Designing a minibinder against a Mut7-C RNase domain protein

The target is a Mut7-C RNAse domain-containing protein from Thermoprotei.

Target sequence: MASSPKPKFCVDAMLGKLARYLRLLGYDTLYFKDVEDEEILSKCLEETRTVVSRDRGLCKKAIDLNIPIVCFNRSMSTSRLLSCLKDIGLIELNFDPVSSRCPLCNGELVPTQNPPISYGYKRERTYYVCKNCGMIYWVGRHMSTIKRTLGEARVESC

Starting minibinder: NMSEEERKAELELLREELKKLKKLMKELKELAKSSSGDVKEVYEEHYEDAKEDAKEMEEKIKALMQ

The two are predicted to dock like this:
């Protein structure tokens, strides 16, 4: 039985931390800074992406063009924003490092058993490397902040 | 039940791993200083995680020396 493909996102400059979390959750997410609205919208339409924005101008243009969009009209914590996207059915809050994307560049993360020598101080740890930018990641204590944010998002209402 | 030989081997391994970890912490601190934005934040997160790992290794070393 085939499943629906995961949604893809375009996220404007105001929501950079949200973009990182969406990537960690495995969603293909473009993050735009210093890009004209028309270029953002053209890319999102071309690639069948949902716009997520706090910019009223971009939101109005997306609505006028009938491009899928989620508009936030006030500042919110990242956990609240994630809760909102979950509540409308666009995302799930299941974190799986195997299916995560690079939070910095949206690239594919792949597991490695041979991390760079400087990271090899803990032999039994699984490391992930981004195929695009080369940044290395692992599930450690810095992931506890991420897990806490996801946990808050699961129990919060939009 | 750990033999004296096993204890000495584990202690030596932990000391070597701690040496590597402290080297990584220095590298991460320099990378964070020379970076900005999200990249800096990632290196800072790596540094804090490595720092807690170092504390755990130091505690294990101390326990094995008793």

All structures and effects described here are model predictions, and none has been checked by experiment.

1. What happens when the binder's second helix takes D38Y, V39G and D53I? Computed binding drops steeply, and the model cannot place the mutant reliably. In the starting design, D38 pairs with target R20, V39 rests on target L104, and D53 hydrogen-bonds to target Y121 amid the positive charges of K122, R125 and R141. Isoleucine can replace none of that polar bonding, a likely cost, though the other substitutions may contribute.

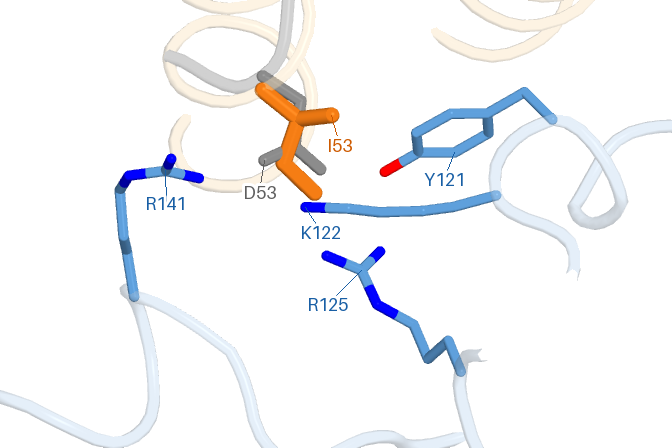
Binder D53I, laid onto the earlier pose, near target Y121, K122, R125 and R141, with the old side chain gray, the new one orange and target residues blue. Throughout, dashed lines are the polar contacts of just the one model drawn; the discussion ignores those that don't recur across predictions.

2. How does the binder fare with L28M and E52D? It scores below the starting design, with an uncertain pose. L28, in the first helix, only grazes target Y119, while E52, in the second, lies against target R141. Aspartate keeps the charge but may be too short to lie along that arginine.

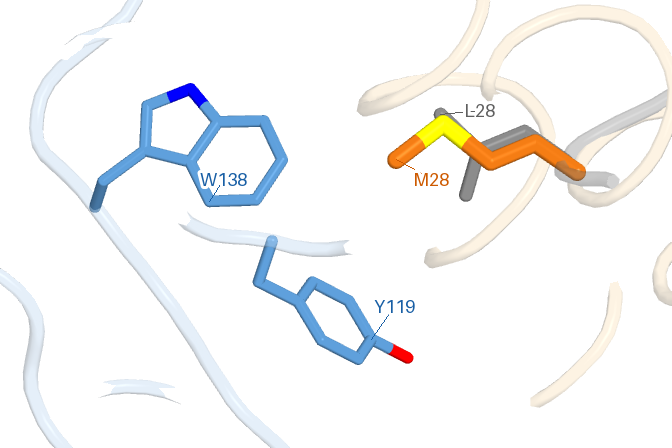
Binder L28M with target Y119 and W138.

3. What do L13E and V42M do? The pair is predicted to be very damaging, and no dependable complex emerges. Binder L13 normally leans on target R123, and V42 sits against target L104 and M135. Glutamate gives up a nonpolar surface and methionine may crowd a snug site, but their effects cannot be separated.

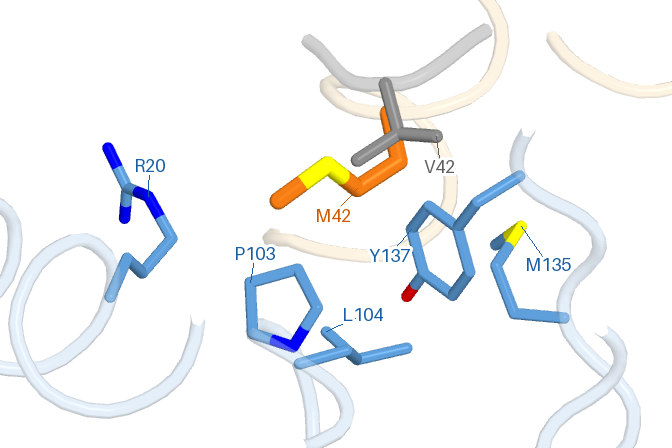
Binder V42M with target R20, P103, L104, M135 and Y137.

4. And L13H together with L28Q? Computed binding goes down, and the binder's placement is unclear. Both first-helix leucines become more polar, perhaps weakening the contact of position 13 with target R123 or the packing between the binder's own helices.

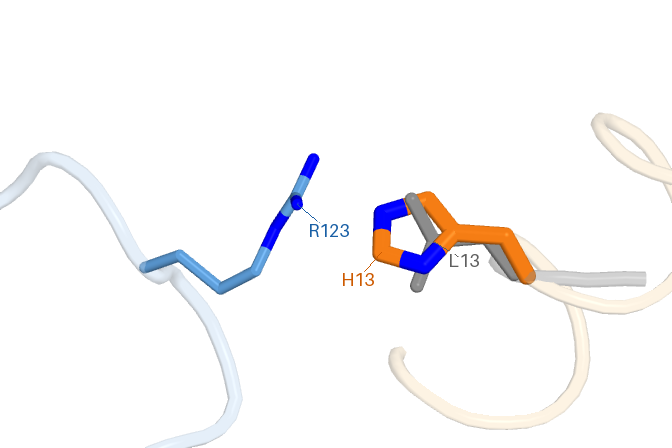
Binder L13H, laid onto the earlier pose, beside target R123.

5. What follows from E17R and D53H? The mutant scores far below the starting design and has no trustworthy pose. Binder E17 forms a salt bridge with target R123, and D53 does so with K122, R125 and R141. Removing both acids and adding an arginine probably conflicts with this positively charged surface.

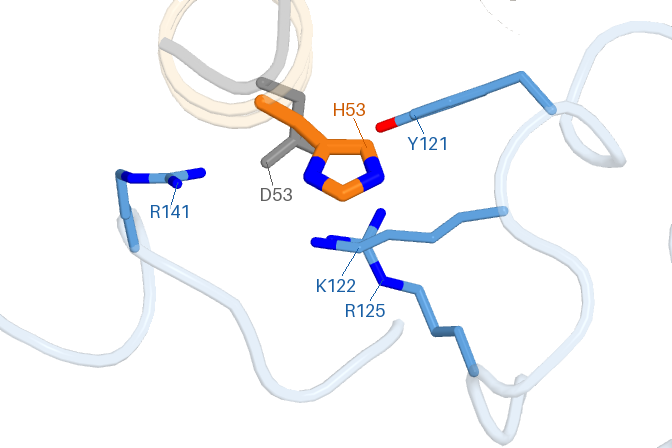
Binder D53H, laid onto the earlier pose, among target Y121, K122, R125 and R141.

6. How do E41Y and A50D affect the binder? Computed binding falls sharply, leaving the pose in doubt. Tyrosine cannot keep the salt bridge from E41 to target R20. A50 just brushes target Y121, and aspartate there may bury a charge in a largely nonpolar space.

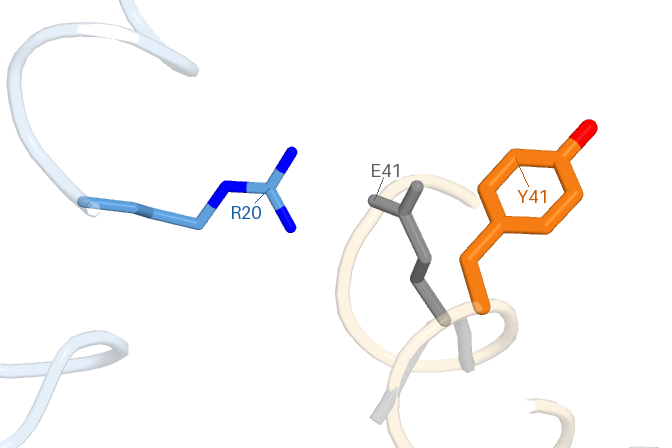
Binder E41Y, laid onto the earlier pose, beside target R20.

7. What about L13M, V42I and D49F? This set is predicted to be severely damaging, with no settled binding position. The first two substitutions are chemically mild, so suspicion falls on the third. Binder D49 hydrogen-bonds to target W138 and the backbone of R141, and pairs with the R141 charge, all beyond a phenylalanine's abilities.

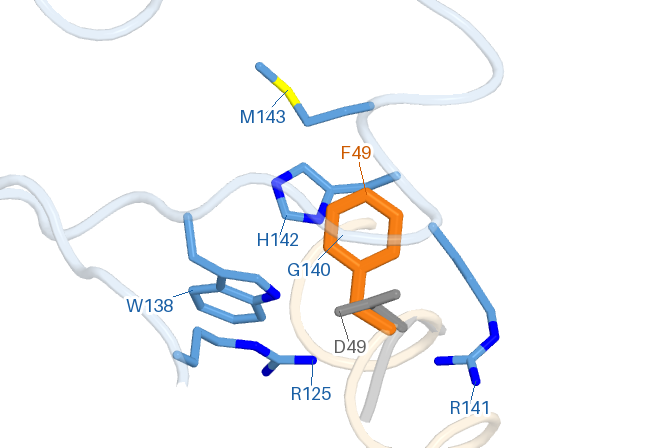
Binder D49F, laid onto the earlier pose, with target R125, W138, G140, R141, H142 and M143.

8. Where do L24Y, D49Q and E56W leave the design? It scores far below the start, and the model finds no convincing arrangement. Binder D49 and E56 both form salt bridges to target R141, which their neutral replacements cannot do. Tyrosine may also be too bulky where L24 meets target S118, Y119 and Y121.

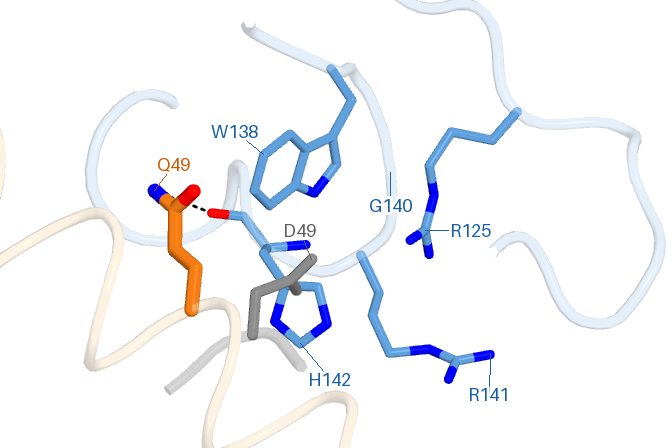
Binder D49Q with target R125, W138, G140, R141 and H142.

9. What comes of L21V and E52I? Computed binding goes up, making this the best design so far, and both substitutions are carried forward. Binder V21 still touches target Y121, and I52 still lies against R141. Isoleucine may suit the arginine's hydrocarbon stem while nearby acids meet its charge, but the unchanged partners leave the gain unexplained.

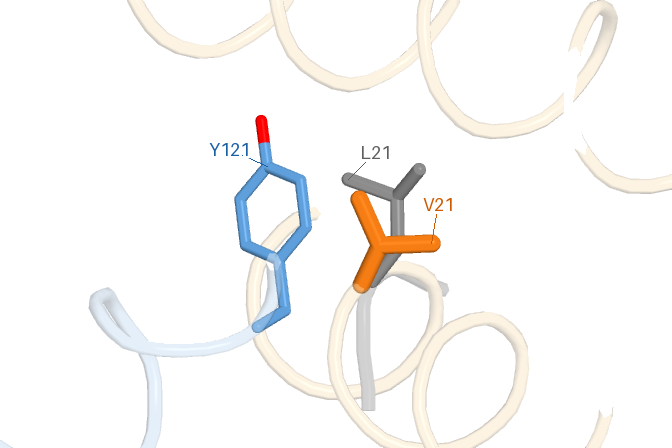
Binder L21V beside target Y121.

10. What is the effect of adding L13M, E17I and D38P? The mutant scores below the best design so far. Binder M13 drifts from target R123, I17 keeps Y121 but loses the salt bridge to R123, and P38 merely skims target R20 and L104. Binder E10 and E41 also lose their salt bridges, so weaker pairing with target R123 and R20 is a plausible cause.

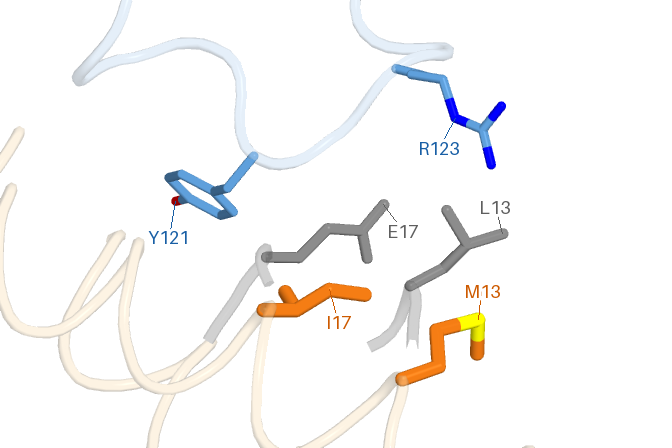
Binder E17I and L13M with target Y121 and R123.

11. How does the first helix respond to E10A, K20P and L24F? Computed binding goes down. Binder F24 keeps the leucine's partners and adds target W138, but A10 loses the salt bridge to target R123, and L13 and E17 let go of that arginine too. P20 still touches target Y121, although proline may distort the helix.

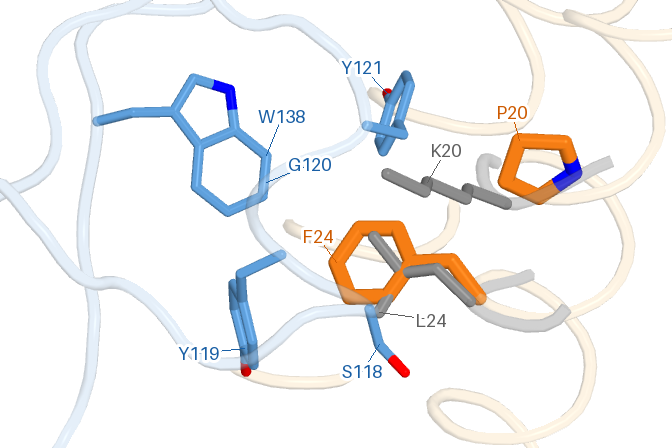
Binder L24F and K20P with target S118, Y119, G120, Y121 and W138.

12. Do K23H and E41S make a difference? They are predicted to be tolerated, with essentially no change, and are not kept. Binder H23 grazes target S118 just as the lysine does. S41 gives up the salt bridge to target R20, which suggests that this pairing is dispensable, perhaps because binder D38 also serves that arginine.

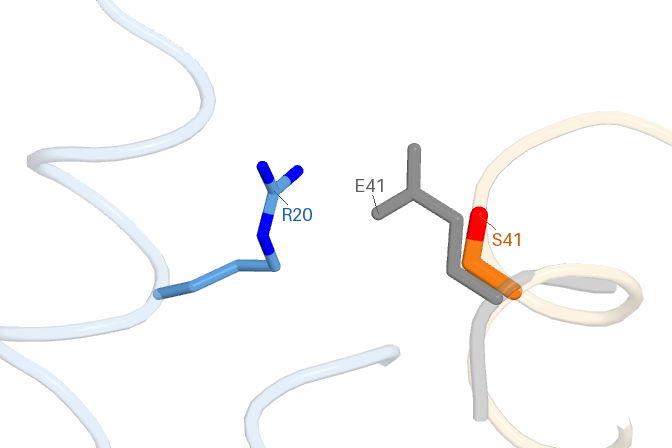
Binder E41S beside target R20.

13. What happens with E17I, V21L and E56W? The mutant scores far below the best design so far and cannot be positioned with confidence. V21L simply restores the starting leucine. The other substitutions remove the binder acids facing target R123 and R141, probably the larger loss.

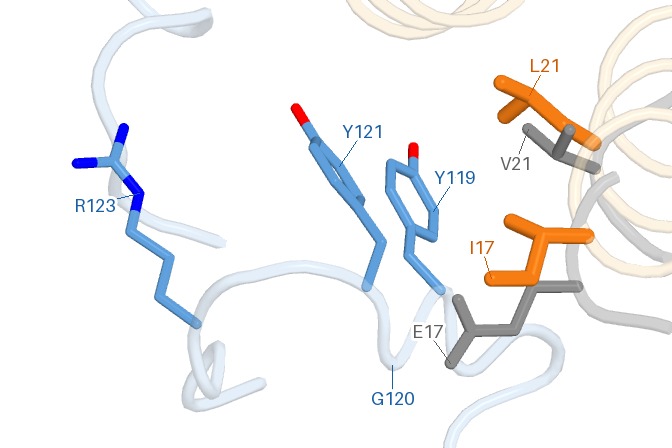
Binder E17I and V21L with target Y119, G120, Y121 and R123.

14. How do K20R, V42T and A50V turn out? They are predicted to be advantageous, and all three enter the new best design so far. Binder V50 reaches target W138, which alanine does not, and T42 keeps valine's contacts with L104 and M135. The binder's R20 trades packing against target Y121 for light contact along I117, S118, G120 and Y121. Binder H46 gains target M135 and Y137 but loses its hydrogen bond to the I136 backbone. Fuller packing near W138 may help, though no substitution is tested alone.

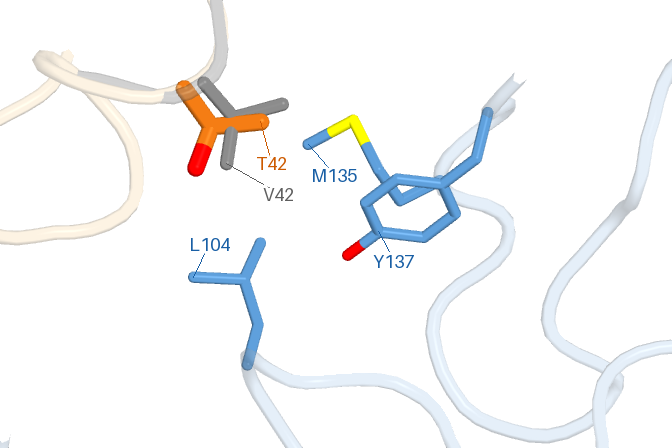
Binder V42T with target L104, M135 and Y137.

15. What do K23I, L28K and H46Q bring? Computed binding rises, so this mutant becomes the best design so far. Binder I23 settles against target S118, where lysine has no lasting contact. K28 hydrogen-bonds to target Y119 and lies along Y119 and W138, far closer engagement than leucine makes. Q46 restores the hydrogen bond to the target's I136 backbone, and binder R20 gains one to the G120 backbone. Together these presumably outweigh the lost contacts of binder V39 and M57.

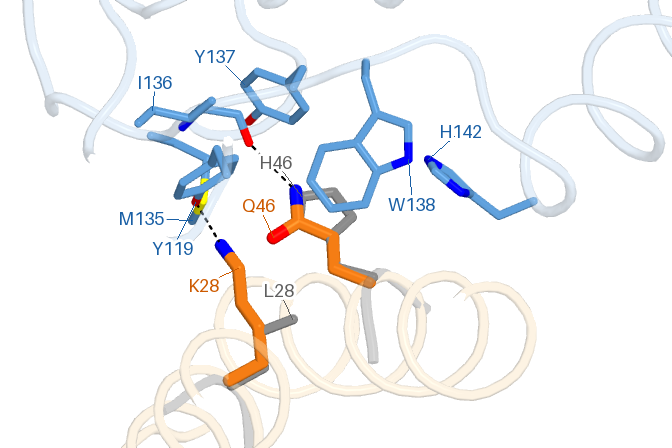
Binder H46Q and L28K with target Y119, M135, I136, Y137, W138 and H142.

16. What results from L14D, L24F and D53S? The combination is predicted to be highly damaging. The binder shifts, moving F24 onto target P116, I117 and W138, while D14 loses the leucine's faint contact with R123. S53 touches target Y119 instead of bonding to Y121, K122, R125 and R141. Every mutant lacking D53 has fallen far, suggesting an anchor, although each carries other substitutions.

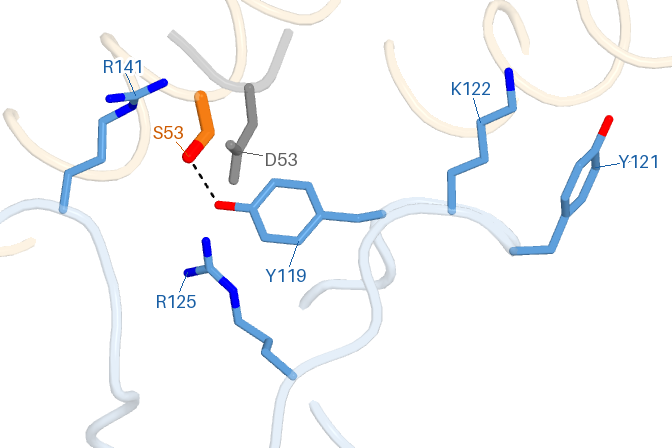
Binder D53S with target Y119, Y121, K122, R125 and R141.

17. How does the second helix take Y43I, Q46M and M57L? This mutant scores below the best design so far. Binder I43 still meets target M135, and L57 stays at the fringe of Y121. M46 lies against target Y137 and W138 but lacks glutamine's hydrogen bond to the I136 backbone. That may explain the decline, along with binder T42 losing target M135 and L13 losing R123.

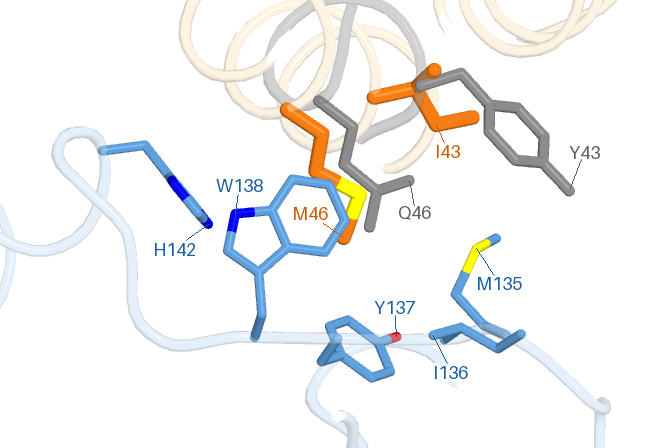
Binder Q46M and Y43I with target M135, I136, Y137, W138 and H142.

18. What do E10D and Q46D change? Computed binding goes down a long way. Binder D10, shorter than glutamate, no longer holds target R123. D46 still touches target W138 but loses the bond to the I136 backbone, probably because aspartate is short and cannot donate a hydrogen bond. Binder D49 also loses its salt bridge to target R125.

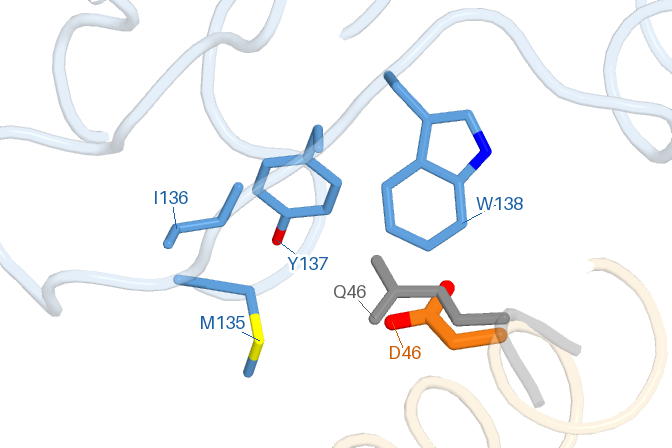
Binder Q46D with target M135, I136, Y137 and W138.

The best design overall is mutant 15, which carries K20R, L21V, K23I, L28K, V42T, H46Q, A50V and E52I. It scores far above the start, with a confidently predicted interface.

Final sequence: NMSEEERKAELELLREELKRVKILMKEKKELAKSSSGDVKETYEEQYEDVKIDAKEMEEKIKALMQ

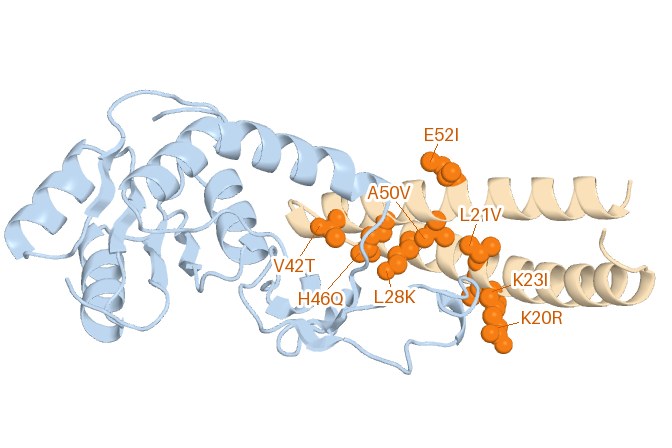
The final complex, with the target pale blue, the binder pale orange and side chains that differ from the start as orange spheres.

The predictions favor a binder that meets this target's positive loops with acids. Binder D49 and D53 form the center, pairing with target R125 and R141 and hydrogen-bonding to W138 and Y121, respectively. E56 also engages target R141, E10 and E17 hold R123, and D38 pairs with target R20, where E41 appears optional.

Around these charges, the model prefers modest nonpolar side chains: L13 against target R123, V21 and L24 against Y121, I23 against S118, V50 against W138 and I52 along R141. Compact T42 suits target L104 and M135. Longer hydrogen-bond donors are favored at binder R20, K28 and Q46, which reach the target's G120 backbone, Y119 and I136 backbone, respectively.

The predictions argue against replacing the central acids, shortening E10, putting aromatic rings at position 24, adding proline, or placing aspartate at 46 or 50. Since every mutant combines substitutions, these preferences at single positions remain inferences.